# Reshaping a minibinder for Kinase-associated protein B

The surface this binder covers on Kinase-associated protein B, from Bacillales, has two parts. One is a set of strands presenting a tryptophan among several lysines. The other is a group of loops with a glycine, a phenylalanine and a mix of polar and charged side chains.

Target sequence: MIQTGTMVTALYKTGKYIGQVVNIKNDKALVEVHAVLKHPDQGDLHQYKQSDVGFFHQRKALAFQEKTWAPLSTVSAYEGEVPLYDHSLQTALTALEDVLKQRGDEWSARSLMCLESLKKEYVSLR

The starting minibinder, 92 residues long: QAKMDIKALLRRLRRNYYRYRRRYSRKDSYRRVEREFRRALRRLRRRARRQNPNMTQDDEDDLLEQEQEFDDQFEEYMDGVAEEDLERRRRQ

The two are predicted to dock like this:
Amino acid sequence: MIQTGTMVTALYKTGKYIGQVVNIKNDKALVEVHAVLKHPDQGDLHQYKQSDVGFFHQRKALAFQEKTWAPLSTVSAYEGEVPLYDHSLQTALTALEDVLKQRGDEWSARSLMCLESLKKEYVSLR
Amino acid sequence: QAKMDIKALLRRLRRNYYRYRRRYSRKDSYRRVEREFRRALRRLRRRARRQNPNMTQDDEDDLLEQEQEFDDQFEEYMDGVAEEDLERRRRQ
Repeated sequence: MIQTGTMVTALYKTGKYIGQVVNIKNDKALVEVHAVLKHPDQGDLHQYKQSDVGFFHQRKALAFQEKTWAPLSTVSAYEGEVPLYDHSLQTALTALEDVLKQRGDEWSARSLMCLESLKKEYVSLR
Repeated sequence: QAKMDIKALLRRLRRNYYRYRRRYSRKDSYRRVEREFRRALRRLRRRARRQNPNMTQDDEDDLLEQEQEFDDQFEEYMDGVAEEDLERRRRQ
């Protein structure tokens, strides 16, 4: 039961967010971001996790109150507490870094470099 | 509804990518082309607002959807350019 005003989780370009539905059109929902649950992966979304075949895209998490259209198929009702955005972003960053450090391959090393650059951007926006 | 000839833009960005590649790495060349793409999106947004000064919230939501669609097309197109560039180097 997803309608305008519903709090949801939504997926957008490998990131996962908590947000509020502010519009619904066809098979998409416009979601206003309130928190980050999963930081987006770095690198190419359409090529395998390979460092030598695509551009290695740096990908920022959606900002607080940023709106994005997401397919309804990736949207689920959310009834939990909503963490403060800054805390959620830091938690999501740390979680992704831990996964990448454990993975330990070249793709992960390049991803970690992107995240270090993004951290500087996130701090300067505060 | 704002208009942008996305196919012509992408072809121009590909040409510019290879011009940059004469002096810059793949990463730096892509970042320069991405900046040009972002500027084109900003011009599209400004033009849309000038041509429709009475934009409703639904109009703004539709414009965002269009921009996201163009962003997806840009990423997909440039992934193809990346493969093309790697293939050229392997043959040289």

The binder's third helix runs from the strands around target W69 to the loops around target G54, with smaller contributions from the other helices. Every structure and outcome here is computed, and none has been confirmed by experiment. Each mutant is made from the best design so far, the incumbent, and compared with it. Residues belong to the binder unless marked as the target's.

## Mutant 1

Is D61->Y + L64->R + Q68->I predicted to be a stronger binder?

Prediction: No, far weaker. In the incumbent, these third-helix residues all touch target W69, while D61 hydrogen-bonds to target N23 and Q68 to target Y12 and T68. The mutant cannot be placed reliably, and no single replacement can be blamed.

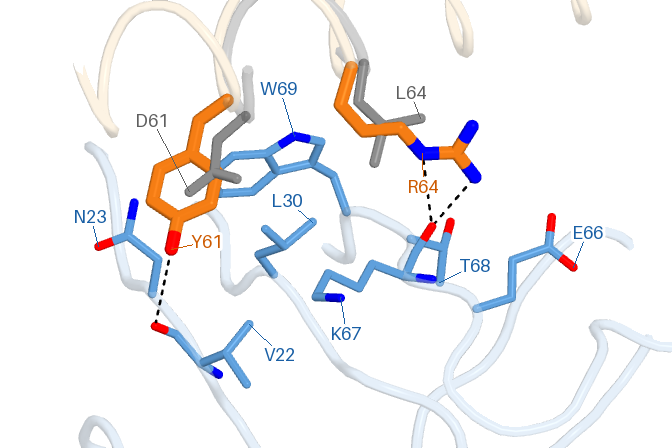
D61->Y and L64->R near target N23, L30, K67 and W69, with old side chains gray, new ones orange and target residues blue. Throughout, dashed lines are the polar contacts of just the one model drawn; the text goes by what most predictions agree on, which may be fewer bonds.

## Mutant 2

True or false: Y17->W + D61->H + E83->N would boost predicted affinity.

Prediction: True, and this becomes the incumbent. H61 keeps the hydrogen bond to target N23 and also packs against it. Where E83 only grazed target Q47, N83 hydrogen-bonds to it and to the target's G54 backbone. Position 17, in the first helix, loses its contact with target F55. The gains may outweigh the losses, though no replacement is isolated.

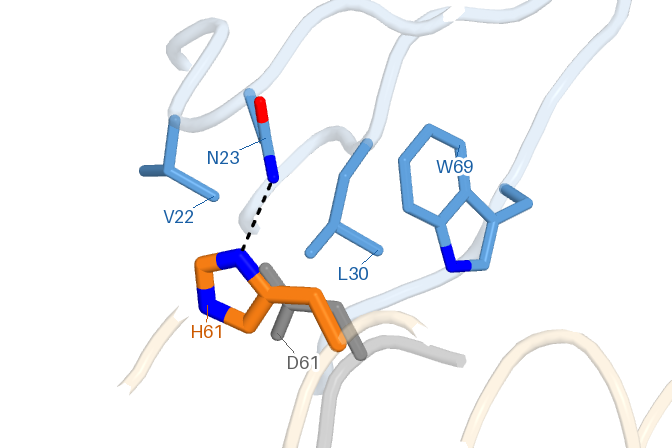
D61->H beside target V22, N23, L30 and W69.

## Mutant 3

If N83->V went into the binder, would the modelled complex be more or less stable?

Prediction: Less stable. Valine's side chain cannot form asparagine's hydrogen bonds and only brushes target Q47 and G54, which suggests those bonds matter.

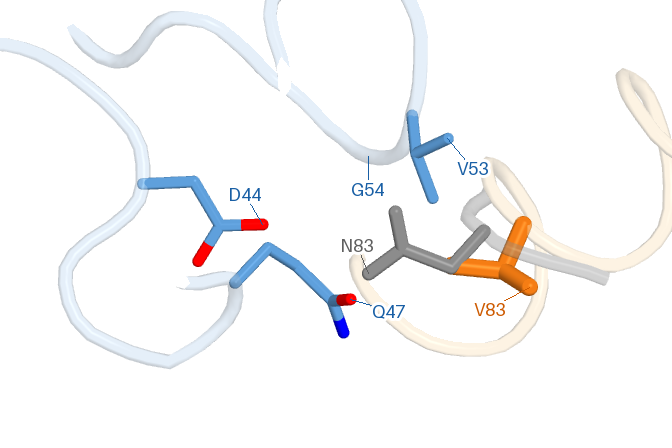
N83->V among target D44, Q47, V53 and G54.

## Mutant 4

Is E75->F + L86->V + R90->P expected to bind more strongly?

Prediction: No, much more weakly. F75 still rests on target H57 but gives up salt bridges to target K13 and R59. The shorter V86 loses most of leucine's packing on target V53 and G54. P90 drops the salt bridge to target D52 and may also distort the helix.

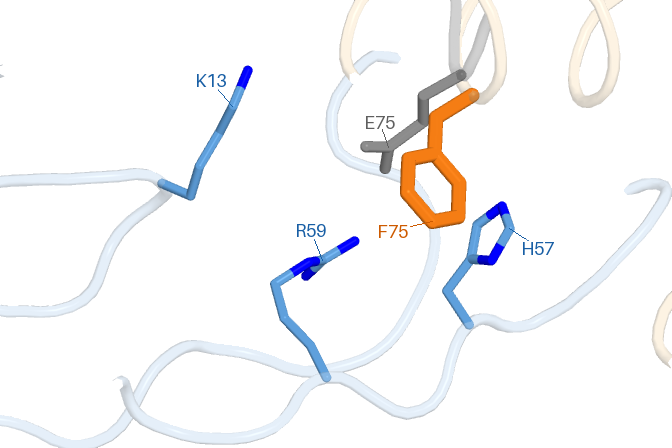
E75->F with target K13, H57 and R59.

## Mutant 5

True or false: R26->T + Q68->Y + N83->H would raise computed affinity.

Prediction: False; it falls sharply. In the incumbent, second-helix R26 and third-helix N83 hydrogen-bond to the target's G54 backbone, and Q68 to its W69 backbone. Disturbing these bonds may be the cause, but the mutant has no dependable bound structure to inspect.

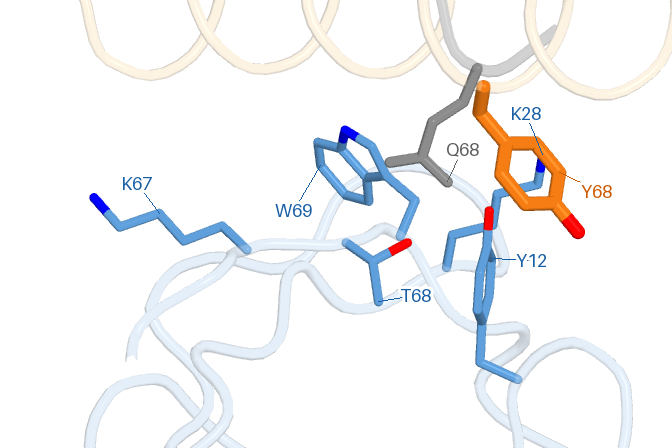
Q68->Y near target Y12, T68 and W69.

## Mutant 6

Would L64->H make the modelled complex more or less stable?

Prediction: More stable, so H64 is carried forward. Leucine lay against target K67 and W69, whereas histidine hydrogen-bonds to the target's K67 backbone. This strand seems to reward a partner for its backbone over purely greasy contact.

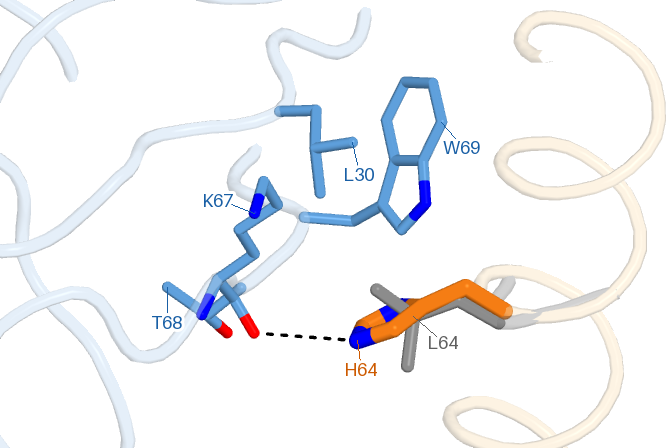
L64->H beside target L30, K67, T68 and W69.

## Mutant 7

Is R90->L predicted to be a stronger binder?

Prediction: No, weaker. Near the end of the third helix, R90 forms a salt bridge with target D52, while leucine finds no lasting contact. Losing that charge pair probably explains the drop.

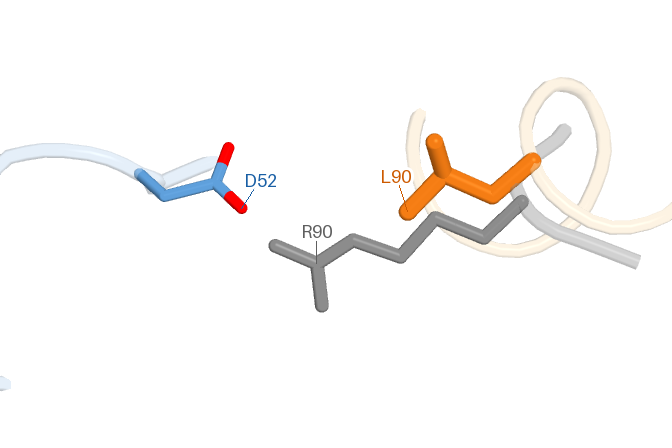
R90->L opposite target D52.

## Mutant 8

True or false: Q68->H + E76->L + N83->R would improve predicted affinity.

Prediction: False; it drops steeply. The incumbent's Q68 hydrogen-bonds to target T68 and W69, E76 leans on target H46, and N83 bonds to the target's loops. The mutant's placement is uncertain, so its new contacts are unknown.

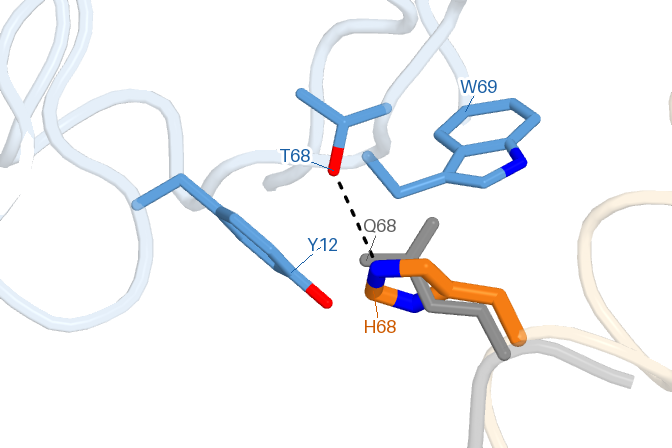
Q68->H with target Y12, T68 and W69.

## Mutant 9

With A82->Y in the binder, would the computed complex be more or less stable?

Prediction: Far less stable. Alanine sits against target G54. Tyrosine adds a hydrogen bond to that glycine's backbone and reaches target F55, but R26 loses its hold on target G54 and N83 its bond to target D44. The large ring probably crowds a close-fitting spot.

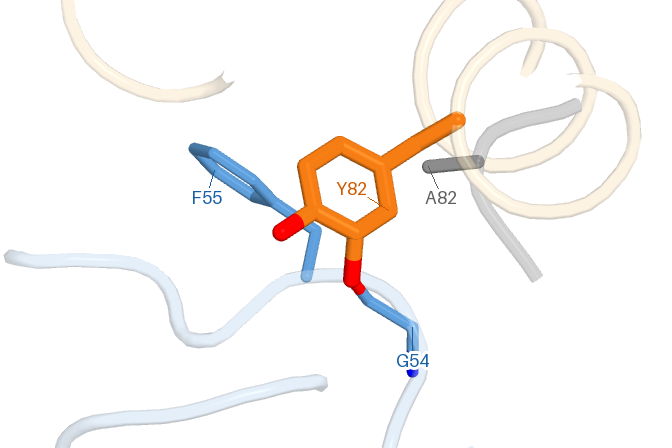
A82->Y against target G54 and F55.

## Mutant 10

Is E65->A + Q68->D + E76->Q expected to bind more tightly?

Prediction: No, far more weakly. Alanine cannot keep E65's salt bridge to target K28, and aspartate lacks the reach and hydrogen-bond donor of Q68. Either could matter, but no trustworthy bound arrangement emerges to check.

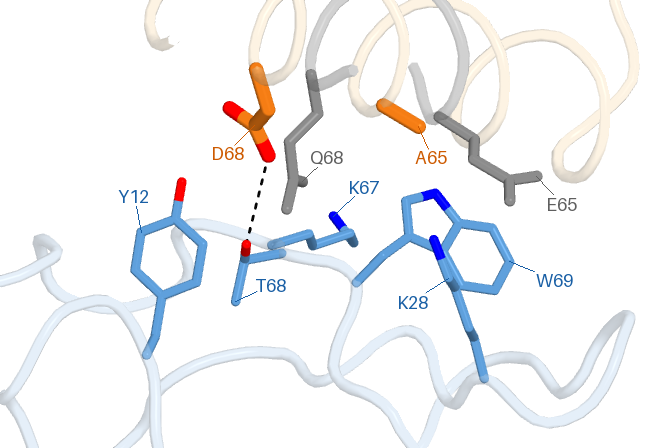
Q68->D and E65->A near target Y12, K28, T68 and W69.

## Mutant 11

True or false: E76->L would boost predicted affinity.

Prediction: False; it stays about level, and the incumbent remains. Leucine rests on target H46 as glutamate did, so the charge seems dispensable. That points toward the other replacements as the trouble in mutant 8.

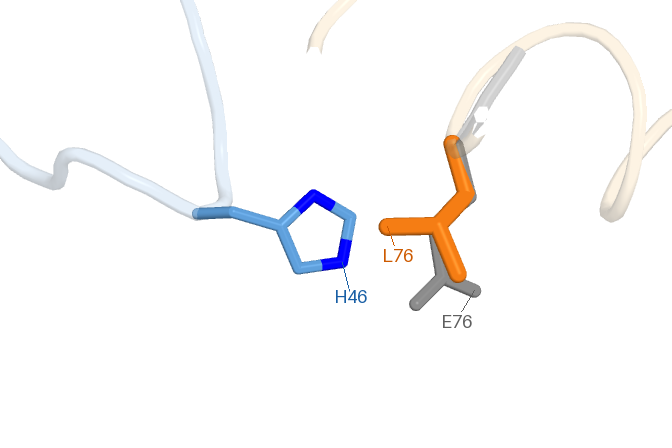
E76->L next to target H46.

## Mutant 12

Would R26->G + K27->E + E65->M leave the modelled complex more or less stable?

Prediction: More stable, giving a new incumbent. M65 trades the salt bridge with target K28 for packing against it and still touches target W69, a plausible setting for a flexible, nonpolar side chain. In the second helix, G26 lets go of target G54, while E27 settles on target F55, which K27 hardly reached. The credit cannot be divided.

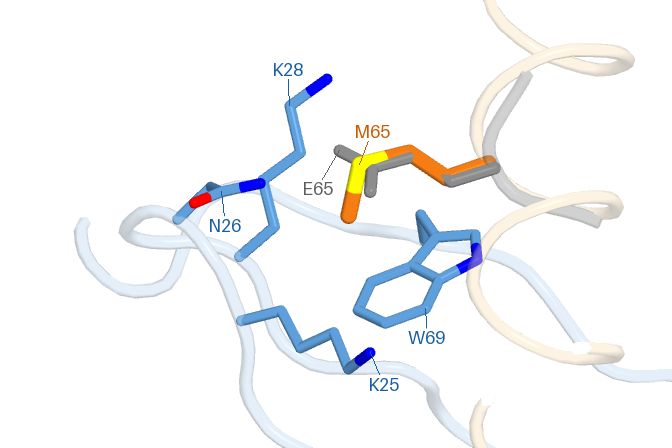
E65->M among target K25, N26, K28 and W69.

## Mutant 13

Is H61->Y predicted to be a stronger binder?

Prediction: No, it binds about as well, and H61 stays. Tyrosine keeps the packing on target N23 and L30 without the hydrogen bonds, so a ring covering this patch may be enough.

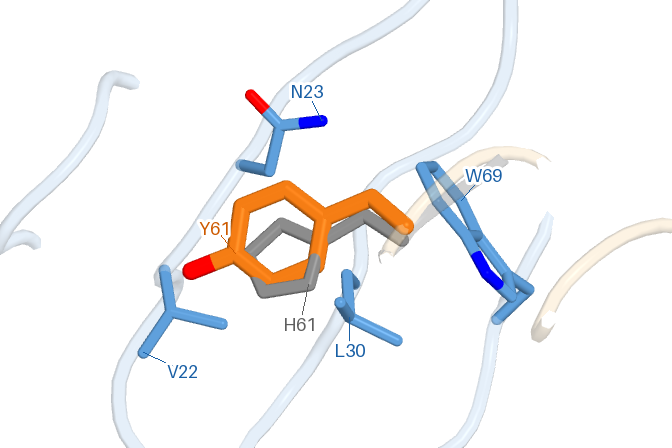
H61->Y beside target V22, N23, L30 and W69.

## Mutant 14

True or false: H64->E would increase computed affinity.

Prediction: False; it goes down. H64 hydrogen-bonds to the target's K67 backbone and W69, and packs against that tryptophan. Glutamate makes only glancing contact, probably because it has neither a ring nor a side-chain hydrogen-bond donor.

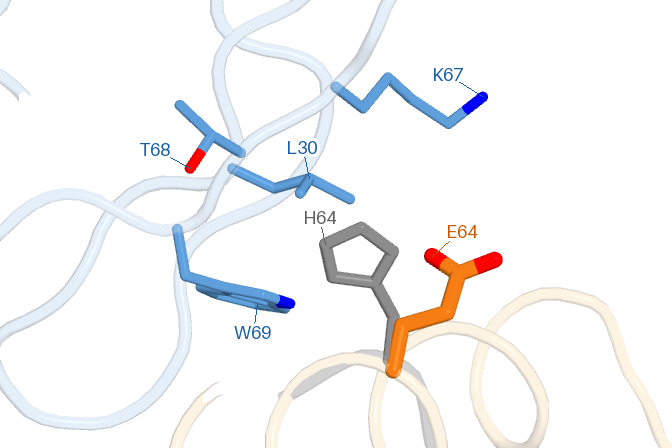
H64->E near target L30, K67, T68 and W69.

## Mutant 15

If Y30->F + R31->M + D79->N went in, would the modelled complex be more or less stable?

Prediction: Less stable. In the second helix, F30 preserves packing on target F55 and H57, but M31 loses arginine's contact with target F55. N79 removes a negative charge near target D44, yet gives up a hydrogen bond to target H57. The lost contacts may outweigh the relieved repulsion.

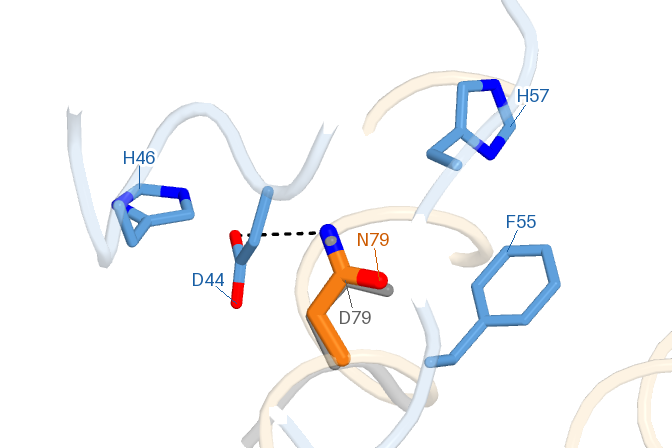
D79->N among target D44, H46, F55 and H57.

## Mutant 16

Is D62->W + M65->I + Q68->M expected to be a stronger binder?

Prediction: No, far weaker. The new side chains cannot reproduce D62's salt bridge to target K25 or Q68's hydrogen bonds, and branched isoleucine may fit target K28 and W69 less well than methionine. With no reliable placement for the mutant, these remain inferences.

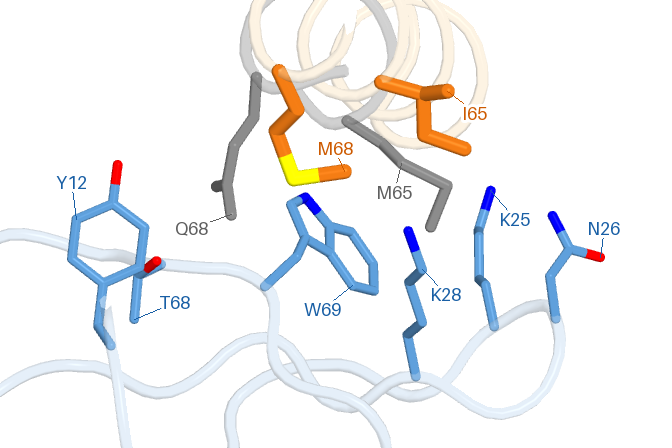
Q68->M and M65->I, laid onto the incumbent's pose, near target Y12, K28, T68 and W69.

## What this target wants

The best design is mutant 12, predicted to bind far better than the start. It carries Y17->W + R26->G + K27->E + D61->H + L64->H + E65->M + E83->N.

Final sequence: QAKMDIKALLRRLRRNWYRYRRRYSGEDSYRRVEREFRRALRRLRRRARRQNPNMTQDDEHDLHMQEQEFDDQFEEYMDGVANEDLERRRRQ

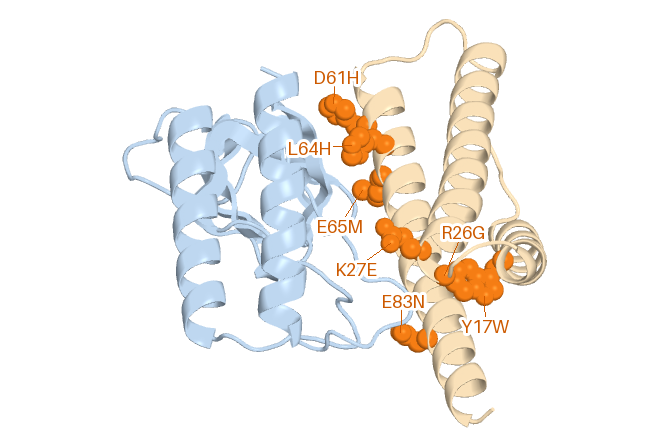
The final complex, with the target pale blue, the binder pale orange and side chains that differ from the start as orange spheres.

Along the target's strands, the predictions favor a ring at binder position 61, histidine at 64 and glutamine at 68, with methionine fitting at 65. Every mutant replacing Q68 loses its reliable placement, although each also carries other replacements.

At the loops, they favor a small residue at 82, a hydrogen-bonding asparagine at 83 and a positive charge at 90 facing target D52. With less direct evidence, they support keeping E75 by target K13 and R59, D79 by target H57, L86 on target V53 and G54, and the second helix against target F55. Position 76 accepts either glutamate or leucine.

The changes to avoid, by these predictions, are bulk at 82, glutamate at 64, nonpolar side chains at 83 or 90, and probably the loss of glutamine at 68.